The target was cytidine deaminase, the enzyme that converts cytidine to uridine, in a sequence from an opisthokont. Its binding site combined the amino-terminal segment and an adjoining helix with two strands and a loop rich in acidic residues. The binder was a helical minibinder of 94 residues. Every statement about binding here rests on a prediction, and neither structures nor outcomes were measured.

Target sequence: MSNFSNNINVDKHTKSISELINRARQVRKNAYCPYSKFAVGAAVRTASGEIFIGCNIENSCFSPSICAERAAISQAVSAGHKEIVECAVVAYLPNEYVYPCGVCRQTLAEFANASKDIKIYLAKPDEYDDKFFVSSISELLPGIGKLNLN

Starting design: SPEREERERRIYEQIMEVGRQLMAIAARYIRLYKEGREGEVSREELKEALYDLRMLSIAAFYYAQMMPKYRRPLERLFKRLDGYKRQLRELLAQ

Here is the predicted structure of the unmutated complex.
């Protein structure tokens, strides 16, 4: 019997973060990135609690390439979901976390709730690495809340 | 805000207390294996202890970022938990 469940299963949010990151890790394995060799996995959680996943899909001309985050968003929107609350991005760089690019930040921002930010978790692909960086769309695109004009 | 400070302190104290409990369990399992008494700990119990250490590690690392006042002690806890996780993984690899 898990001692975590009996004594410390107080932070459902922690388990939710772990689940999202793990889904992004798994889908990263399917990345089509023969040109850059730079595999990225992403997972988004909608307001309903559902998780949608994506990995990068490269093109030899580069311009048609689809980032992992936009692939995940595309799945969520195609399933009828218009509000994203969390996003995990998994990729590897030796000494830093991999952030969404400006296009992906802007795409995520389109689906943010006016009164709620999108949490962003950045993690490494190693399934035994429990470290991750926490950010948000408001931190990555300053001023977005001011444009909501509640 | 006094309310936010009190809530953060309670979260910190809970994480630290559970950390002590989980590390004590892990230390006992590791000791039993070193003493040739591995039959007293099932593989399922080892997996469960490892899972609990991982969930607490995630919480410690998350709240170190969310509660800057407690960043250093929570990062130290994460490092200690990482040591136990590594040792339990080694036992499971046997």

The starting design met the target mainly through its second helix, with further contacts from the first and third. A script chose the mutations, and each variant was built on the running best and compared with it.

The first variant was E48L+A59I, both in the second helix. Binder Glu48 had hydrogen-bonded to the backbone of target Met1 and Ser2, and Ala59 had rested against target Thr14. In the prediction, the pair rendered the binder far less sticky toward the target. No reliable binding arrangement emerged. Lost hydrogen bonds or crowding by the branched isoleucine could have been responsible, and the starting design was retained.

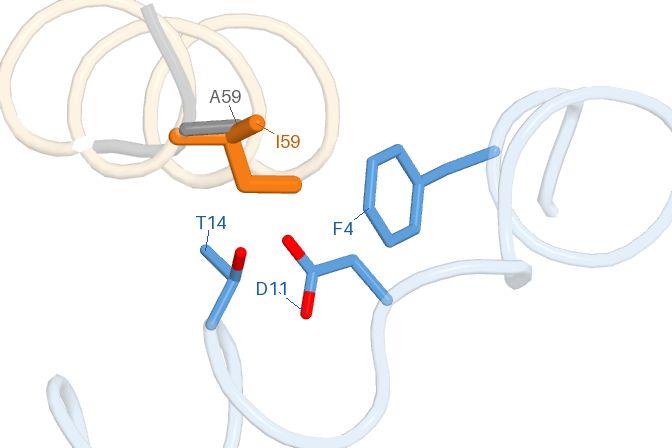
A59I overlaid on the earlier design's pose, with the old side chain in gray, the new one in orange and target Phe4, Asp11 and Thr14 in blue. Each close-up shows one of several predicted models, with close polar atoms joined by dashes; some don't hold up in repeat predictions, and the text doesn't count them.

Q14R altered a first-helix glutamine that only grazed target Asn7 and Val10. The mutation was expected to weaken the complex greatly, and it was set aside. The binder could not be placed with confidence. Such slight original contacts did not explain the loss, although a long, positively charged side chain may have fitted poorly here.

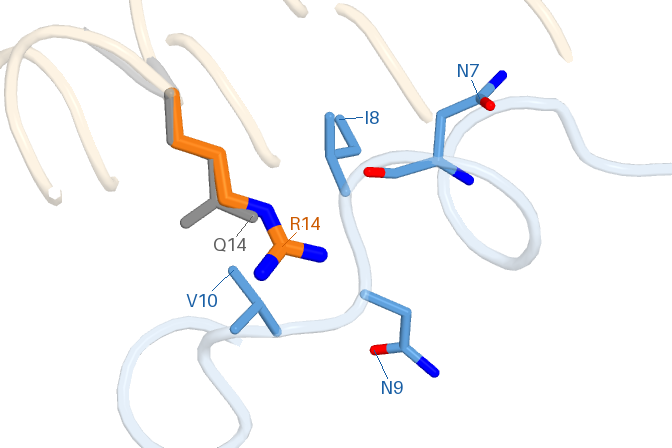
Q14R superimposed on the earlier pose, beside target Asn7, Ile8, Asn9 and Val10.

I25N replaced a first-helix isoleucine in marginal contact with target Asn3. This variant was predicted to bind more tightly than the starting design and became the running best. Asn25 made no consistent contact with the target, so the benefit was probably indirect, perhaps a small adjustment in how the helices sat.

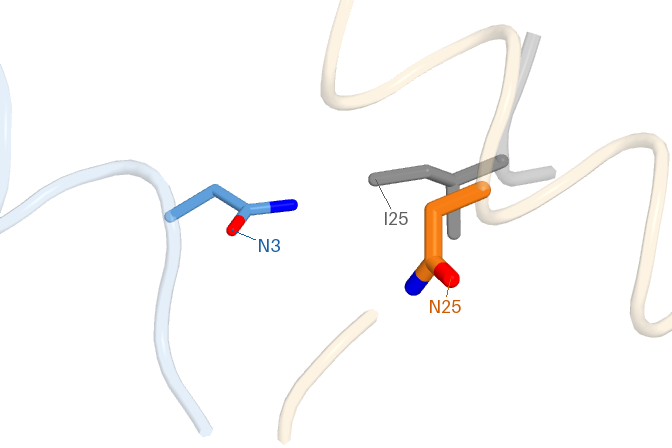
I25N near target Asn3.

M55D changed a second-helix methionine that now lay against target Phe4, Thr14 and Ser18. As modelled, it made the binder much less sticky, and it was dropped. Asp55 sat close to target Asp11, while binder Asp52 lost its contact with target Phe4. The likely cost was twofold: a flexible nonpolar side chain was removed, and two negative charges were brought together.

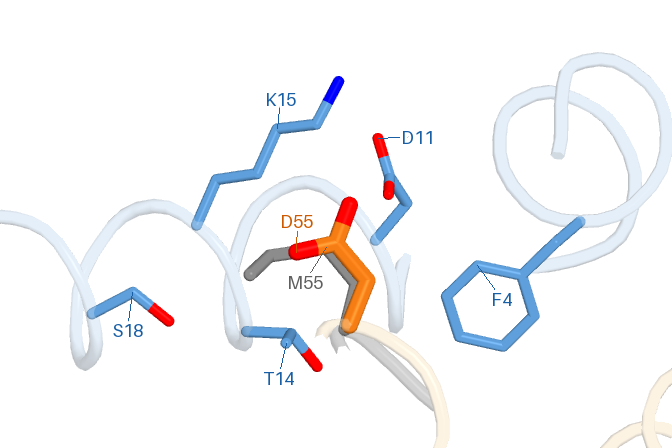
M55D among target Phe4, Asp11, Thr14, Lys15 and Ser18.

In L22T+I58M, the original Leu22 of the first helix had brushed target Asn3 and Phe4, and Ile58 of the second had nestled among target Thr14, Ser18 and Phe132. The pair was expected to weaken the complex and was not kept. Thr22 had no stable partner on the target. Met58 still met Ser18 and Phe132 but reached Asp130 instead of Thr14. Isoleucine's compact shape may have suited this spot better, although the two mutations could not be separated.

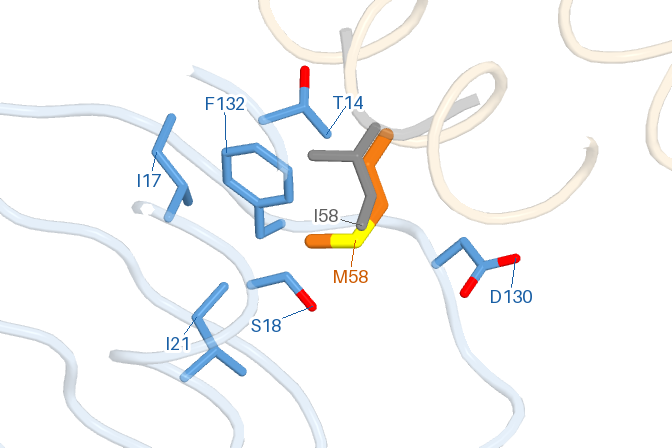
I58M with target Thr14, Ile17, Ser18, Ile21, Asp130 and Phe132.

S57H+I58V changed the same isoleucine together with its neighbor Ser57, which lightly touched target Asp130. The variant was predicted to bind far less tightly than the running best. It yielded no dependable model of the contacts. Valine, one carbon shorter, may have left a gap beside target Phe132, or the histidine ring may have crowded the acidic loop.

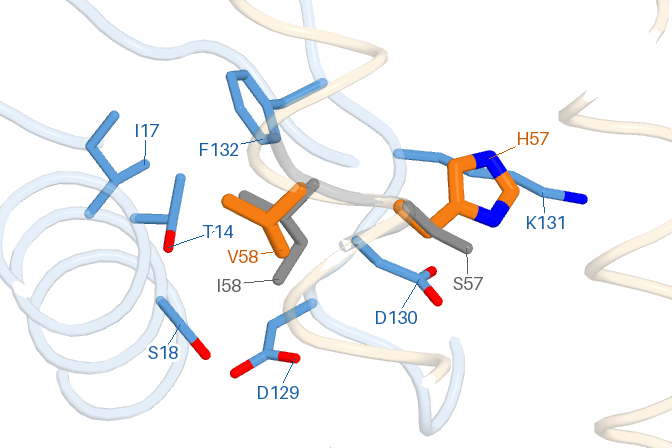
S57H+I58V facing target Thr14, Ile17, Ser18 and Asp129 through Phe132.

F78L+K85I lay in the third helix, where Phe78 had leaned on target Asp130 and Lys131, and Lys85 had formed a salt bridge with target Asp130. Together the mutations left the binder far less sticky in the prediction, and neither was adopted. The bound position was uncertain. Isoleucine cannot pair with a carboxylate and leucine lacks a broad aromatic face, so either could have loosened the hold on the loop.

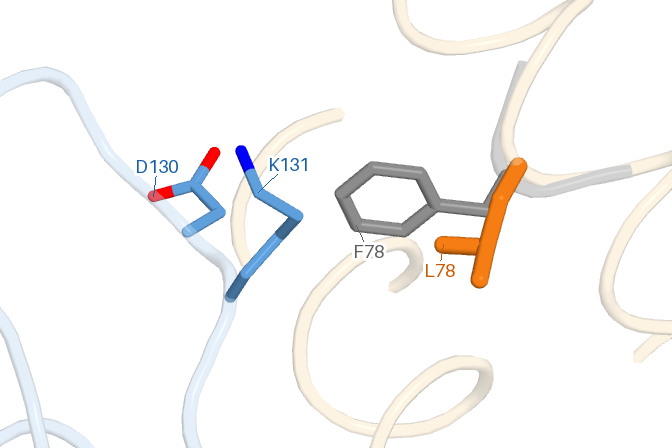
F78L laid over the earlier pose, next to target Asp130 and Lys131.

E48L was then made alone. In the running best, Glu48 only just reached target Met1. The mutation was expected to weaken the complex and was discarded. Leu48 made no lasting target contact, and a charged residue probably suited this peripheral position better. The larger loss with E48L+A59I suggested that A59I had added a cost of its own, although that variant had a different parent.

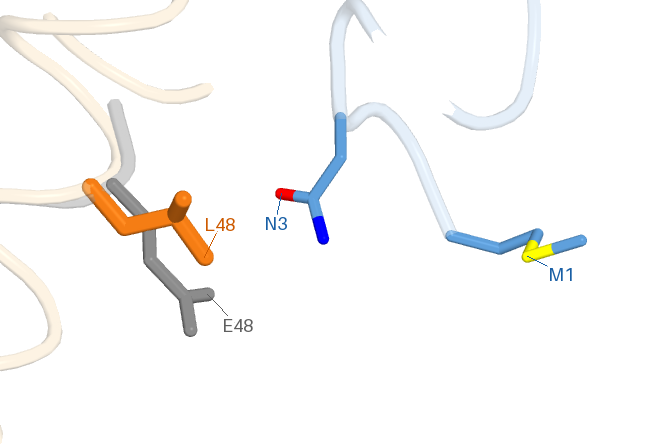
E48L beside target Met1 and Asn3.

Q14E+M55D replaced Gln14, which by then rested on target Ile8, and Met55, with its contacts to target Phe4, Thr14 and Ser18. Computed binding was far weaker than for the running best. Glu14 kept the Ile8 contact, but Asp55 again approached target Asp11. Binder Val18 and Asp52 also parted from target Ile8 and Phe4, respectively. Since M55D alone had caused a large loss, it was probably sufficient to account for this one.

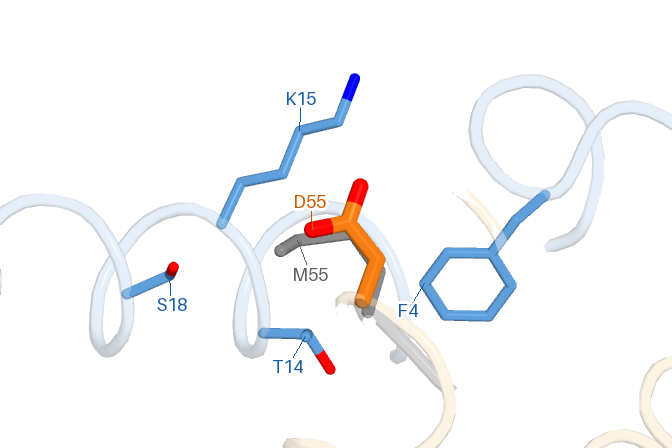
M55D from the double variant, with target Phe4, Thr14, Lys15 and Ser18.

S57H+A59E enlarged two small second-helix residues, Ser57 at the fringe of target Asp130 and Ala59 at the fringe of target Val10 and Thr14. The modelled binder became much less sticky, so the running best stood. No trustworthy complex was obtained. Either larger side chain might have held the helix off the target, and Glu59 might also have been repelled by target Asp11.

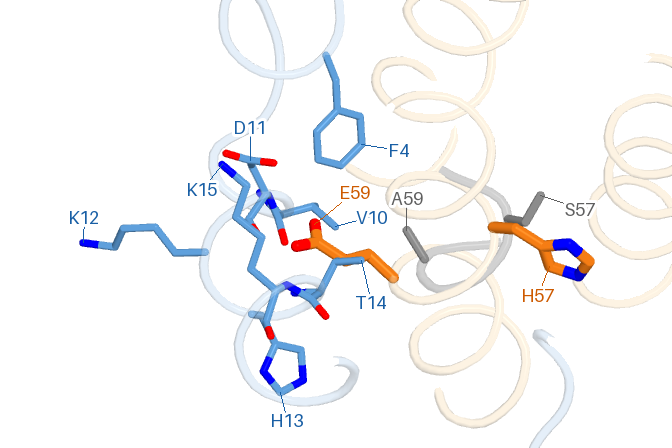
S57H+A59E placed on the earlier pose, with target Phe4 and Val10 through Lys15.

L56I+K85R combined two conservative mutations. Leu56 had pressed against target Phe4, and Lys85 had paired with target Asp130. The combination was expected to weaken the complex severely and was rejected. With no reliable placement of the binder, the cause remained open. Hydrophobicity and charge were both preserved, which suggested that side-chain shape mattered at one or both positions.

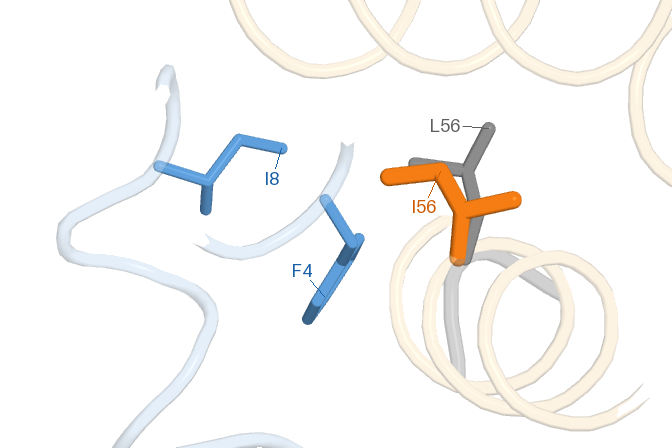
L56I overlaid on the earlier pose, near target Phe4 and Ile8.

Y62Q replaced a second-helix tyrosine that hydrogen-bonded to target His13 and lay against His13, Ile17, Phe132 and Val134. The variant was predicted to bind far less tightly than the running best. Its contacts could not be established. Glutamine can form hydrogen bonds, but it presumably could not replace a ring that spanned the target's helix and the neighboring strand.

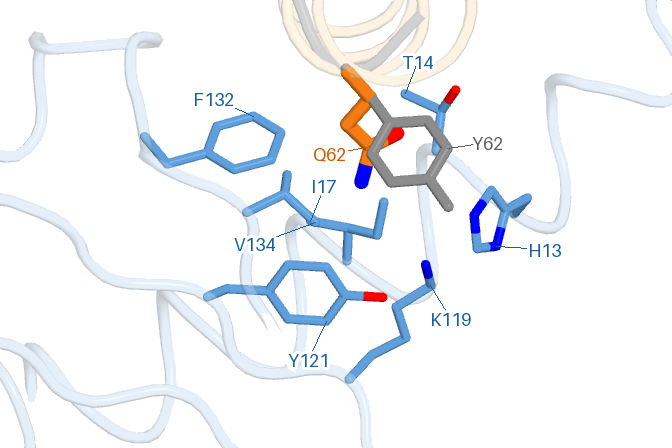
Y62Q superimposed on the earlier pose, among target His13, Ile17, Tyr121, Phe132 and Val134.

L22F+F61T changed Leu22, in faint contact with target Asn3 and Phe4, and second-helix Phe61, which lay on target Lys131 and Phe132. In the prediction, the pair rendered the binder far stickier, and both mutations joined I25N in the running best. Phe22 had no persistent target contact, while Thr61 kept both of the old ring's partners. Elsewhere, binder Gln14 gained a hydrogen bond to target Asn7, Ser57 settled on target Asp130, and Ile58 reached target Ile17. Binder Val18 and Asp52 lost their respective contacts with target Ile8 and Phe4. The smaller threonine may have let the second helix sit closer, but Phe22 could also have shifted the binder's helices, and neither mutation was tested alone.

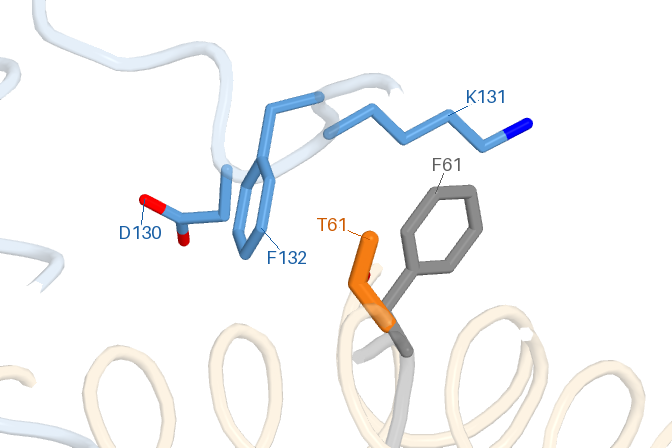
F61T against target Asp130, Lys131 and Phe132.

Q14H exchanged the glutamine that now touched and hydrogen-bonded to target Asn7. It was expected to leave the strength of the complex about unchanged and was not carried forward. His14 lay against target Val10 instead, and binder Tyr62 gained a contact with target Lys119. Either these contacts offset the lost hydrogen bond, or that bond had contributed little.

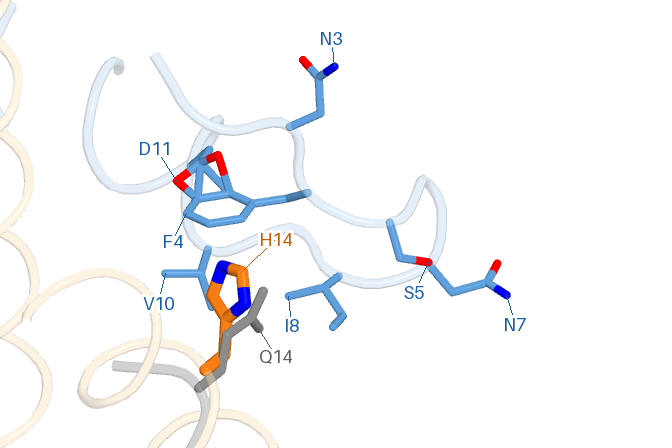
Q14H with nearby target residues, including Phe4, Asn7, Ile8 and Val10.

R54L+Y63D involved two second-helix residues. Arg54 had formed a salt bridge with target Asp130, hydrogen-bonded to the backbone of target Glu127 and rested on target Tyr128, while lying near the like charge of target Arg25. Tyr63 had covered target Val10. The variant was computed to bind much more weakly than the running best. No credible bound structure resulted. Loss of the arginine's links to the loop was one plausible cause, and a carboxylate in place of a ring beside nonpolar Val10 was another.

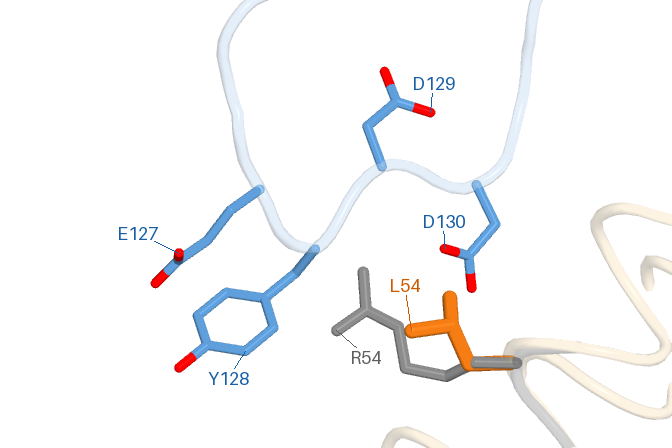
R54L laid onto the earlier pose, beside target Glu127, Tyr128, Asp129 and Asp130.

Q14E, now on its own, turned the amide that bonded to target Asn7 into a carboxylate. The modelled binder was about as sticky as before, and Gln14 was retained. Glu14 only skimmed Asn7, which supported the inference that the hydrogen bond was dispensable and that M55D had driven the loss in Q14E+M55D.

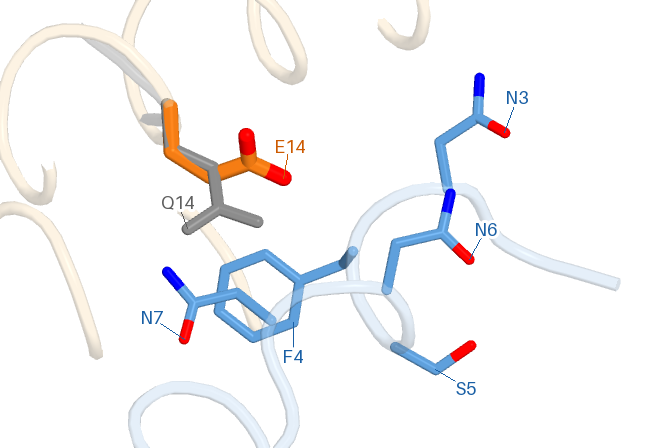
Q14E alongside target Asn3 through Asn7.

R54V replaced only the arginine that engaged target Glu127, Tyr128 and Asp130. It was expected to weaken the complex and was not kept. Val54 scarcely reached Asp130, and binder Ser57 lost its contact with that same target residue. The arginine's reach and charge apparently outweighed any repulsion from target Arg25.

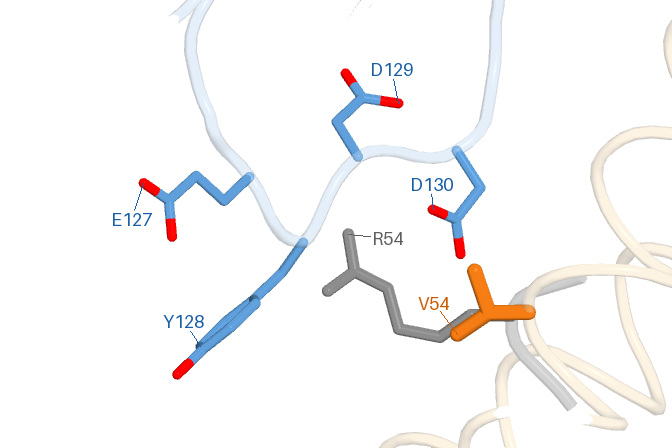
R54V opposite target Glu127, Tyr128, Asp129 and Asp130.

The best design overall was I25N+L22F+F61T. It was predicted to bind far better than the starting design, and its interface was modelled with confidence.

Final design: SPEREERERRIYEQIMEVGRQFMANAARYIRLYKEGREGEVSREELKEALYDLRMLSIAATYYAQMMPKYRRPLERLFKRLDGYKRQLRELLAQ

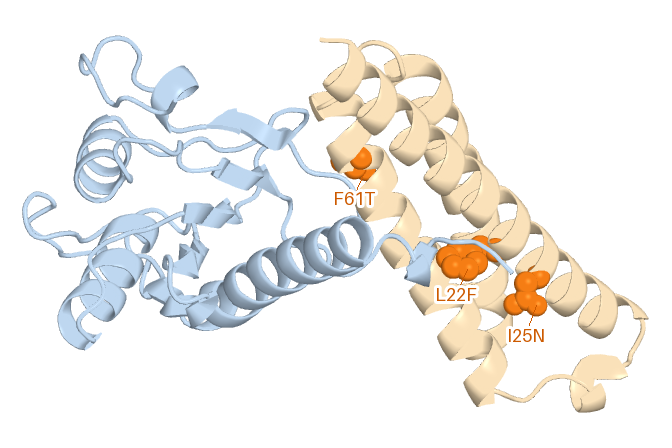
The whole final complex, with the target in pale blue, the binder in pale orange and the side chains changed by I25N+L22F+F61T as orange spheres.

Taken together, the predictions favored a binder whose second helix laid nonpolar side chains across the target's helix and the stretch from Phe132 to Val134. Binder position 62 favored tyrosine, with its broad ring and hydrogen bond to target His13. Position 55 favored methionine against target Thr14 and Ser18 over an acid near target Asp11. Ile58 between target Thr14 and Phe132, and Leu56 on target Phe4, also appeared worth preserving, on evidence from paired mutations only. Binder Gln65 hydrogen-bonded to the backbone of target Phe132 and Val134 but was never varied.

At the acidic loop, the predictions favored long, positive side chains around target Asp130, most clearly binder Arg54 and, less certainly, Lys85 with aromatic Phe78 nearby. They also favored the small Thr61 in combination with Phe22, and polar Asn25 and Glu48 at the periphery. Position 14 accepted glutamine, histidine or glutamate in the final background, whereas arginine fared badly in the starting one. The changes to avoid were an acid at 55 and loss of the ring at 62 or the arginine at 54. Larger residues at 57 and 59 and an acid at 63 remained suspect, having appeared only in double variants with much weaker predicted binding.